Target, a bacterial YgiT-type zinc finger domain-containing protein: MKHEKCEYCDGVVEQAVRRVPFRYKKETIYVDNVPVRVCRRCGEIYYEAEVYKKLEKIAANRTQIKSKVTFPLADYRMADTQ

Starting design, a minibinder of 88 residues: GESNRLNVRLRRDGGFWEIDKVTGNAAPPKDLRVPANEDTVDIDAIEAAVRAAYPKFEIIEDYVAKPQHKAESAFALPQTLLFTLRRR

Modelled complex:
């Protein structure tokens, strides 16, 4: 039986495809195009176990990942230089 | 109500995965504690423990759920596992 109700709130859980951060062995990667279920109210994400196991295999072979995401890094101390 | 099914939820609290909810009446609830791995969920080990606790059942669905505090760590390990069991 598939889960259609959130385990944490009154929300409905719906199928989606998302970019997710995935933690494995104290390191994190992003994985794009992951099939998930997500609660529209609280954002709880559900992975089928086979999807999760595939994410683990991807993360275990992270040296083969060519694409990267980047984010600007700010320093809180710079805001008050005036 | 399916008389041949159970829904079993495990949650991670501290160093162990534990059954914290069972729905359905196909079997009595069981106590189960599986040491948690700080590096990964280790789904295969947990599935083996669930099978050992319910040897007359098969796992027909399982899900990994991640807690969602929007201000909190999107990078935390999942803390909830959901199993649907069906009597063999």
């Amino acid at each position: 039986m598939k889960h259609e109700k959130c385990e944490y709130c009154d929300g409905v859980v719906e199928q989606a495809v998302r970019r997710v951060p995935f933690r494995y062995k104290k390191e994190t990667i992003y994985v794009d195009n992951v099939p998930v279920r997500v609660c529209r109210r609280c954002g709880e994400i559900y992975y089928e176990a086979e999807v999760y196991k595939k994410l683990e295999k991807i993360a275990a072979n992270r040296t083969q990942i060519k694409s990267k995401v980047t984010f600007p890094l700010a320093d809180y101390r710079m805001a008050d230089t005036q | 109500g399916e008389s041949n099914r159970l829904n079993v939820r495990l949650r991670r609290d501290g160093g162990f995965w534990e059954i914290d909810k069972v729905t359905g009446n196909a079997a009595p609830p069981k106590d189960l504690r599986v040491p948690a791995n700080e590096d990964t969920v280790d789904i295969d080990a947990i599935e083996a423990a669930v099978r050992a606790a319910y040897p007359k059942f098969e796992i027909i669905e399982d899900y990994v759920a991640k807690p969602q505090h929007k201000a909190e760590s999107a990078f935390a390990l999942p803390q909830t596992l959901l199993f649907t069991l069906r009597r063999r």

The site centres on a target strand running from Gly43 to Glu48. The binder's third strand pairs with it, with backbone hydrogen bonds from binder residues 62, 64 and 66 to target Ala49, Tyr47 and Ile45. To one side, the binder's first helix and the loop before it meet target Tyr52, Lys53 and the turn around Lys25. To the other, the binder's sheet faces target His3, Glu7 and Tyr8.

All structures and outcomes here are computed, with each effect inferred by comparing predicted complexes, and none is measured. The starting design serves as the first lead.

## Variant 1: Glu61Tyr + Tyr63Arg + Gln68Asn

These replacements are together predicted to be neutral with respect to affinity. Binder Tyr63 lies among target His3, Arg37, Tyr47 and Glu48, and arginine trades that nest for a salt bridge to target Glu4. Tyr61 leaves target Met1 to hydrogen-bond with Glu4 and rest against Glu48. The shorter Asn68 gives up most of the glutamine's hold on target Gly43 to Ile45. Gains may offset losses, and the current lead stays.

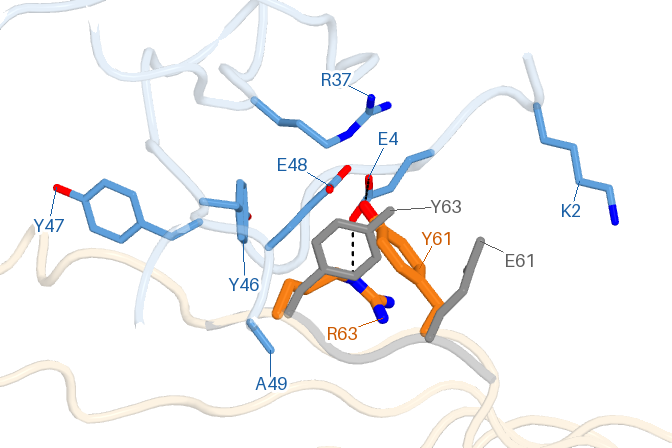
Tyr63Arg and Glu61Tyr near target Glu4, Arg37, Tyr47 and Glu48, with old side chains gray, new ones orange and target residues blue. These views use one predicted model apiece and draw its polar contacts as dashes; the description keeps to bonds found in a majority of the models.

## Variant 2: Asp39Val + Thr40Leu + Leu82Phe

In summary, this variant is a predicted setback. Binder Val39 keeps the backbone hydrogen bond to target Lys25 and adds contact with Lys26. Leu40, however, has no hydroxyl to continue the threonine's hydrogen bond to target Glu56, and only grazes Tyr24. Phe82 in the binder's fourth strand loses target His3, while binder Tyr63 slips away from target Arg37. Added hydrophobic bulk does not pay here, though no single replacement can be blamed.

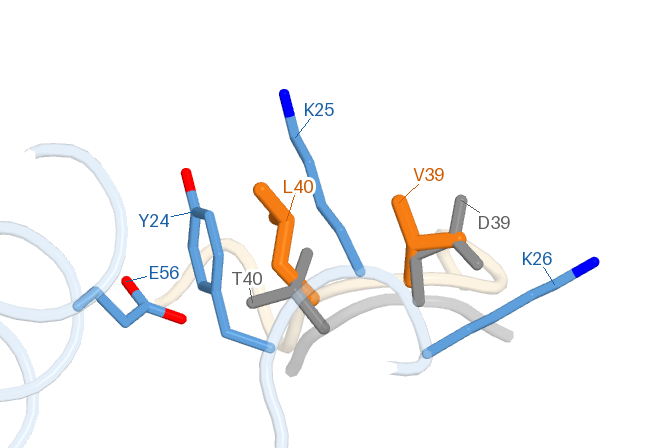
Asp39Val and Thr40Leu beside target Tyr24, Lys25, Lys26 and Glu56.

## Variant 3: Ile43Val

Versus the current lead, Ile43Val is probably an equally good binder, according to the model. This residue of the binder's first helix leans against target Tyr52 and Lys53. Valine, one carbon smaller, reaches both, so the extra methyl group seems dispensable. Isoleucine stays for now.

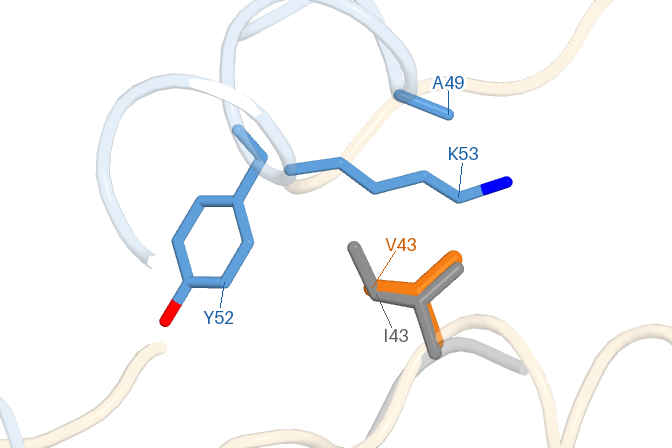
Ile43Val against target Ala49, Tyr52 and Lys53.

## Variant 4: Arg5Leu

The predicted change in binding for Arg5Leu is essentially none. Arg5, in the binder's first strand, only brushes target Met1, and leucine finds no lasting partner. Binder His69 picks up contact with target Tyr8, but not to any evident benefit, and the replacement is dropped.

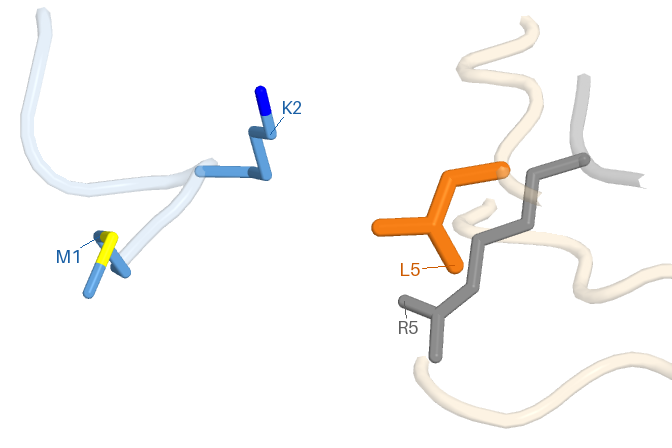
Arg5Leu near target Met1 and Lys2.

## Variant 5: Glu61Met

Introduced into the current lead, Glu61Met produces no net change in computed binding. At the start of the binder's third strand, Glu61 touches target Met1 and hydrogen-bonds to its backbone. Methionine does neither. Chain ends are often mobile, which may be why these contacts can go at little cost. The lead is unchanged.

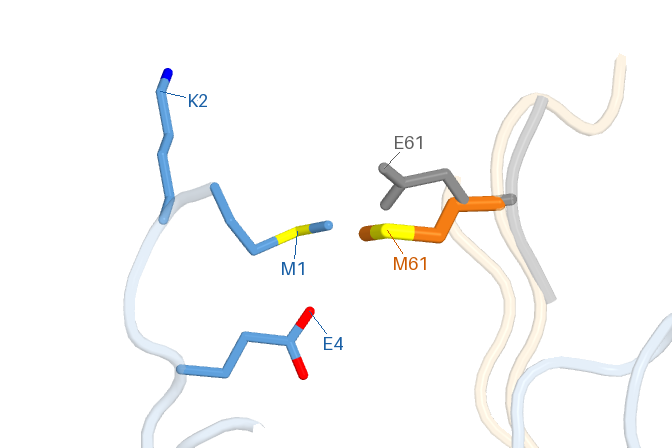
Glu61Met near target Met1, Lys2 and Glu4.

## Variant 6: Lys66Gln

In this model, Lys66Gln appears to leave the binder better at binding the target. Binder Lys66 contributes a backbone hydrogen bond to target Ile45. Glutamine keeps it and also lays its side chain against target Ile45 and Tyr47. An uncharged amide plausibly settles beside these residues more easily than a charged amine, while remaining comfortable in water. This variant becomes the current lead.

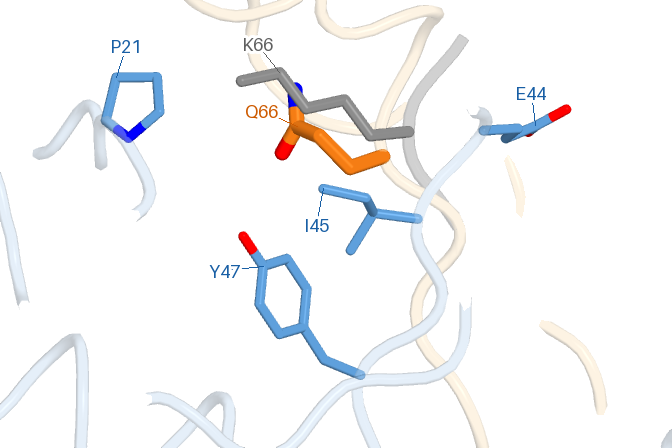
Lys66Gln among target Pro21, Glu44, Ile45 and Tyr47.

## Variant 7: Asp62Ala

The Asp62Ala substitution is predicted to enhance affinity for the target. Alanine preserves the backbone hydrogen bond to target Ala49 but loses the aspartate's packing against it. Next door, binder Tyr63 gains target Tyr46 and loses its hydrogen bond to Arg37, and binder Thr40 loses its bond to target Glu56.

These exchanges do not clearly explain the gain. One possibility is that aspartate, a poor strand former with no salt bridge here, is costly to hold against the target. The current lead now carries Gln66 and Ala62.

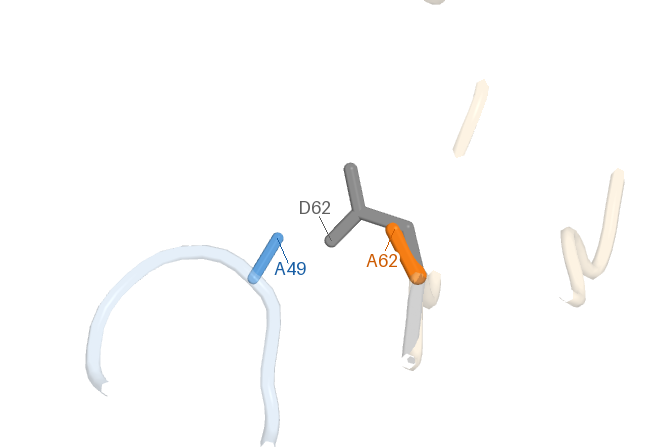
Asp62Ala beside target Ala49.

## Variant 8: Asp39Glu

Asp39Glu amounts to a neutral change in the prediction. This binder loop residue lies against target Lys25 and hydrogen-bonds to it backbone to backbone. Lengthening the acid by one carbon alters neither contact and creates no salt bridge, so the current lead stands.

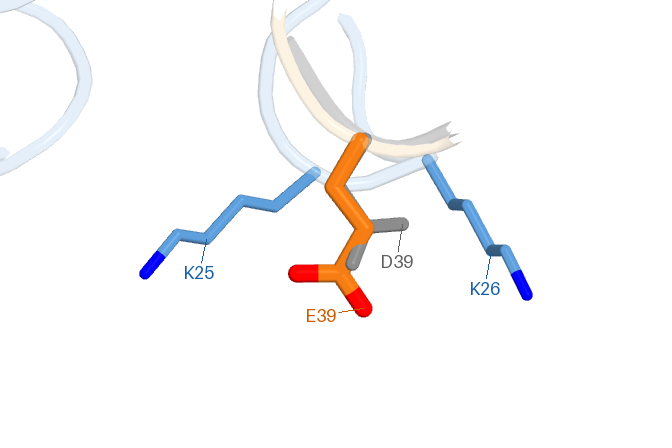
Asp39Glu beside target Lys25 and Lys26.

## Variant 9: Thr23Glu + Asp39Glu + Arg87Leu

Compared with the current lead, this variant is expected to bind about equally well. Binder positions 23 and 87, in the second and fourth strands, make no persistent target contact before or after, and Glu39 again behaves like aspartate. Making the binder more negative in this way brings no evident benefit, and nothing is carried forward.

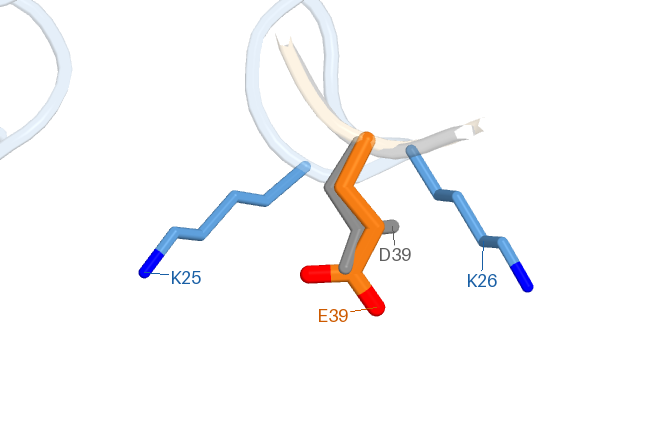
Asp39Glu, one of this variant's replacements, with target Lys25 and Lys26.

## Variant 10: Gln66Leu

For Gln66Leu, the computed change in binding is a large decrease. Leucine retains the backbone bond to target Ile45 and the contact with Tyr47, but its side chain no longer rests on Ile45. Binder Tyr63 and His69 also lose target Tyr46 and Tyr8, although binder Leu77 and Thr80 gain contacts.

Removing the lysine's charge is therefore not enough to account for glutamine's advantage. The position seems to need its slender shape or polar tip as well, and Gln66 stays.

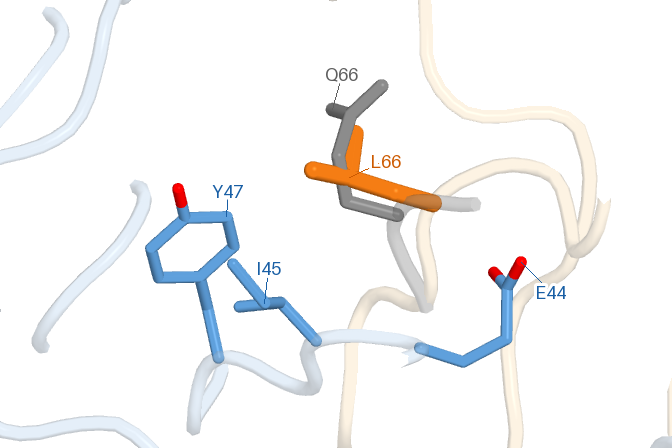
Gln66Leu beside target Glu44, Ile45 and Tyr47.

## Variant 11: Asp39Asn

Placed in the current lead, Asp39Asn yields no net change in predicted binding. Asparagine has nearly the shape of aspartate without the charge, and it makes the same contacts with target Lys25. Despite the nearby lysines, this binder position appears to work mainly through its backbone. The replacement is not kept.

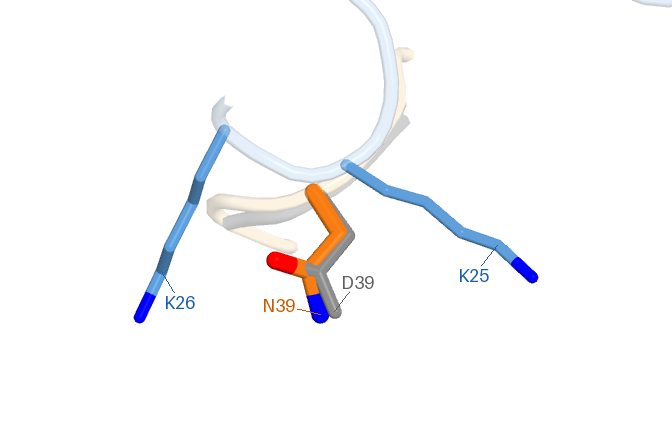
Asp39Asn beside target Lys25 and Lys26.

## Variant 12: Glu61Asp

As modelled, Glu61Asp leaves the binder no better or worse at binding the target. In the current lead, binder Glu61 touches target Met1 and hydrogen-bonds to the backbone of Lys2. Aspartate exchanges these for a salt bridge with Lys2. Exposed ion pairs compete with water and often add little, which may be the case here. Glu61 remains.

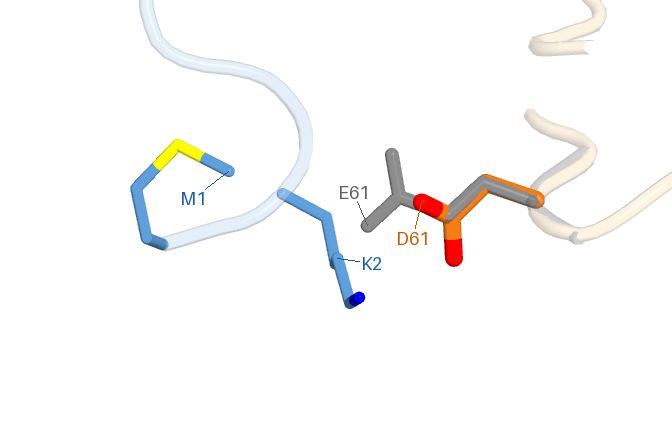
Glu61Asp near target Met1 and Lys2.

## Variant 13: Arg5Glu

The Arg5Glu substitution is computed to be neutral with respect to affinity. Glutamate loses the arginine's faint contact with target Met1, and binder Glu61 lets go of target Met1 and Lys2. With positive, hydrophobic and negative side chains faring alike, binder position 5 looks peripheral. The current lead is retained.

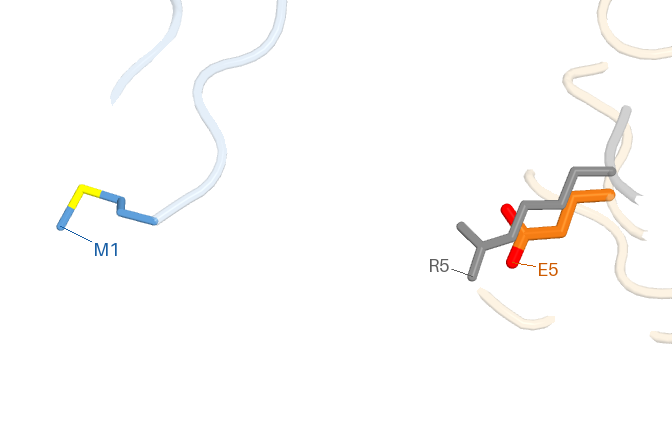
Arg5Glu near target Met1.

## Variant 14: Gln66Arg

The prediction for Gln66Arg is a setback. Arginine keeps the backbone bond to target Ile45 and adds a hydrogen bond involving the backbone at target Glu44, but abandons the glutamine's packing against Ile45 and Tyr47. Binder Tyr63 again loses target Tyr46. Lysine, arginine and leucine all trail glutamine, suggesting that this spot prefers a side chain both polar and uncharged. Gln66 is kept.

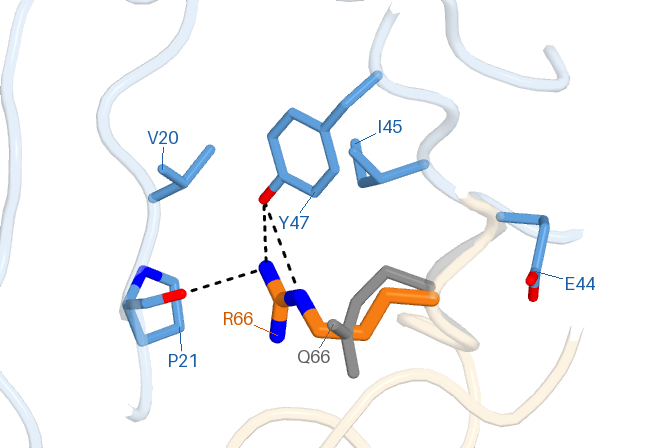
Gln66Arg among target Val20, Pro21, Glu44, Ile45 and Tyr47.

## Variant 15: Leu82Ala

Against the current lead, Leu82Ala is probably the weaker binder in the model. Leucine reaches from the binder's fourth strand to target Glu7 and Tyr46. Alanine falls short of the tyrosine and scarcely meets Glu7, and binder Tyr63 loses target Tyr47. The truncation likely leaves a gap beside the target's aromatic ring, so Leu82 stays.

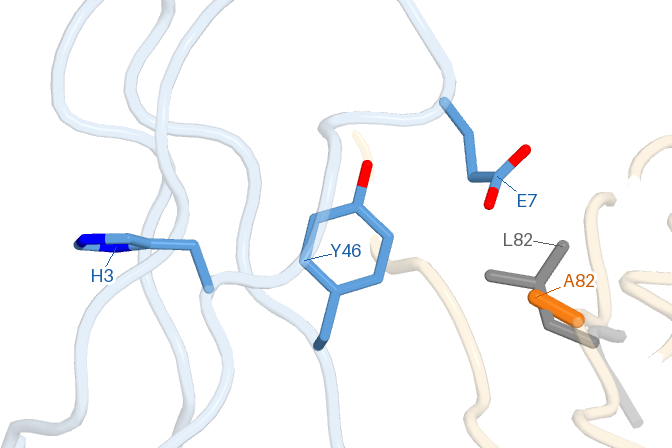
Leu82Ala facing target His3, Glu7 and Tyr46.

## Variant 16: Ala65Lys

Ala65Lys registers no appreciable change in predicted binding. Ala65, in the binder's pairing strand, sits against target Tyr46. Lysine preserves that contact and stretches to target Glu44, forming a salt bridge. The cost of ordering a long side chain and partly stripping its water may cancel the attraction. The current lead keeps alanine.

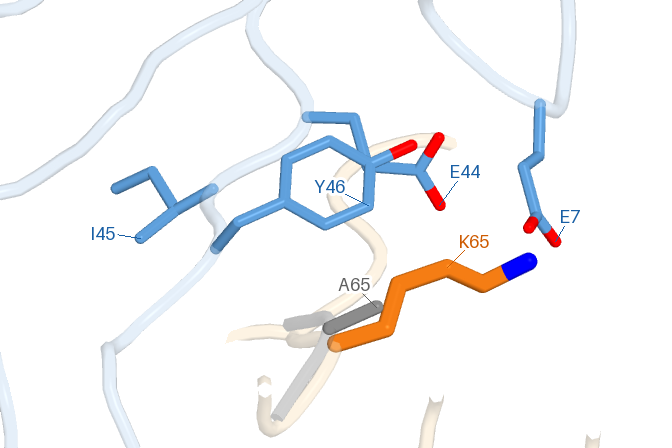
Ala65Lys among target Glu7, Glu44, Ile45 and Tyr46.

## Variant 17: Asp39Glu + Ile43Val + Glu61Ser

Introduced together into the current lead, these replacements produce a predicted gain in binding. Binder Glu39 now lies along target Lys26 as well as Lys25. Val43 holds target Tyr52 and Lys53 but loses Ala49, and Ser61 withdraws almost entirely from the target's N-terminus. Binder Gln66 and Phe75 lose target Tyr47 and Thr28, respectively.

The contacts offer no clear reason for the improvement. Asp39Glu and Ile43Val were each neutral alone, and Glu61Ser is untested by itself, so the credit belongs to the combination. All three enter the current lead.

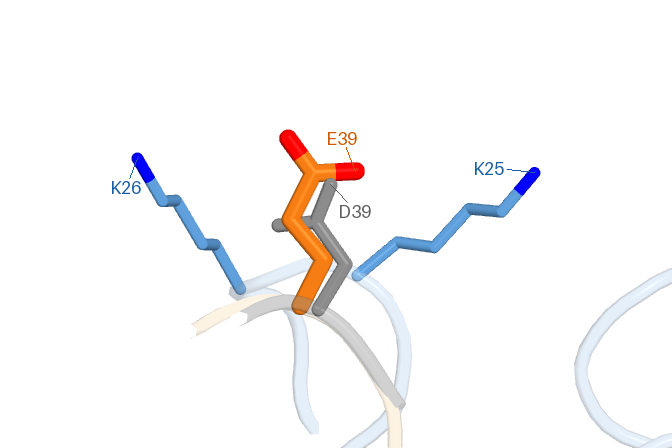
Asp39Glu, one of this variant's replacements, alongside target Lys25 and Lys26.

## Variant 18: Glu2Trp + Glu39Phe + Ala74Val

In this model, the combination appears to leave the binder worse at binding the target. Trp2, near the binder's N-terminus, loses a marginal contact with target Met1. Phe39 reproduces the glutamate's contacts with target Lys25 and Lys26, and Val74 in the second helix only skims target Pro21, as alanine does. Binder Glu38 even gains a salt bridge to target Lys26.

The contacts leave the loss unexplained, though all three replacements add hydrophobic surface without finding a new partner. None is kept.

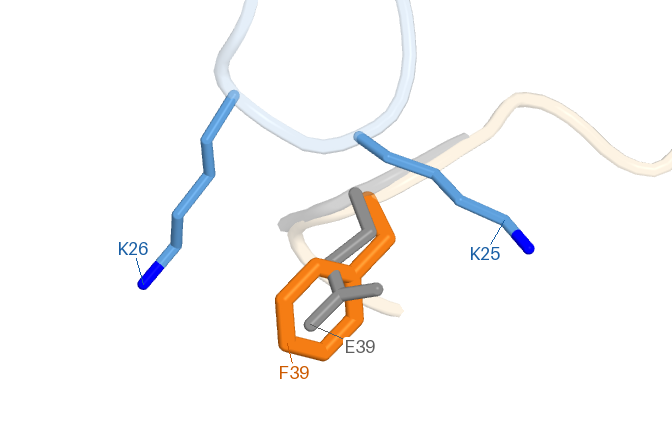
Glu39Phe beside target Lys25 and Lys26.

## Variant 19: Val64Thr

The Val64Thr substitution is predicted to reduce affinity sharply. Binder Val64 sits in the middle of the pairing strand, bonded through its backbone to target Tyr47 with its side chain against Tyr52. Threonine keeps both contacts, so the likely cause is chemistry rather than shape. It swaps a methyl for a hydroxyl, which would shed water at this nonpolar spot without gaining a hydrogen bond to the target. Val64 stays.

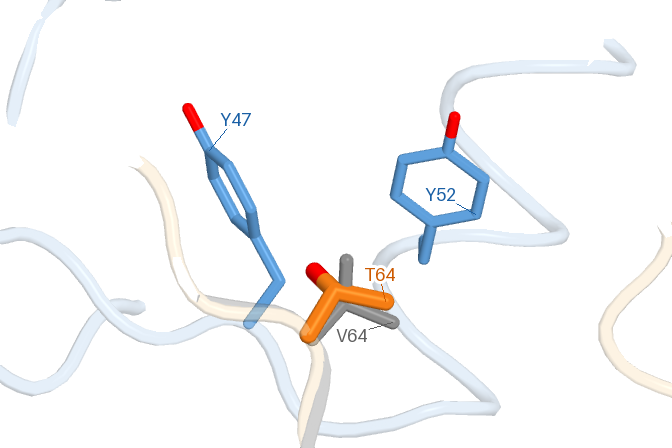
Val64Thr against target Tyr47 and Tyr52.

## The resulting design

The best design overall is variant 17, carrying Asp39Glu + Ile43Val + Glu61Ser + Asp62Ala + Lys66Gln. It is predicted to bind far better than the starting design, with a confidently modelled interface.

Final sequence: GESNRLNVRLRRDGGFWEIDKVTGNAAPPKDLRVPANEETVDVDAIEAAVRAAYPKFEIISAYVAQPQHKAESAFALPQTLLFTLRRR

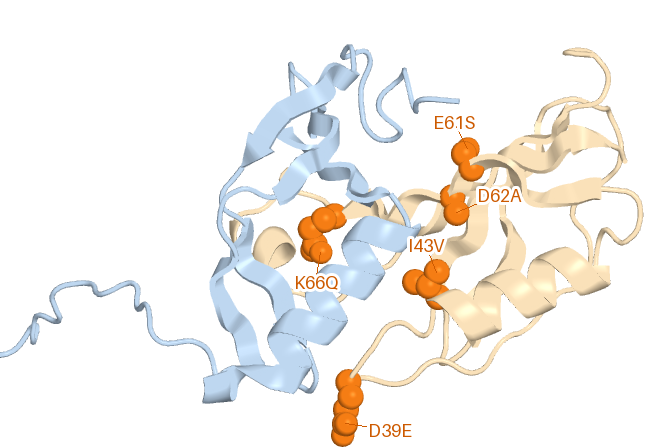
The whole final complex, with the target pale blue, the binder pale orange and side chains that differ from the start as orange spheres.

## What this target wants

The predictions favor a binder strand paired with target Ile45 to Ala49, carrying carefully matched side chains. Alanine is preferred to aspartate at binder position 62, nonpolar valine to threonine at 64, and uncharged, polar glutamine to lysine, arginine or leucine at 66. Binder Tyr63 spans target His3, Arg37 and Tyr46 to Glu48, although one combination tolerates its replacement. Binder position 82 needs enough bulk to reach target Tyr46, which leucine supplies.

Around this strand, binder Val41, Val43 and Pro78 join Val64 in covering target Tyr52. Salt bridges from binder Asp44 and Glu47 to target Lys53, and from binder Arg9 to target Glu7, persist in the final model but are not tested directly. Binder position 39 accepts aspartate, glutamate or asparagine, and positions 5 and 61 are permissive.

The predictions argue most strongly against a hydroxyl at 64 and leucine at 66, and also against a positive charge at 66 or a cut to alanine at 82. Extra hydrophobic bulk around the rim appears only in combinations predicted to bind more weakly, and the variants that add salt bridges at 61, 63 or 65 bring no computed gain.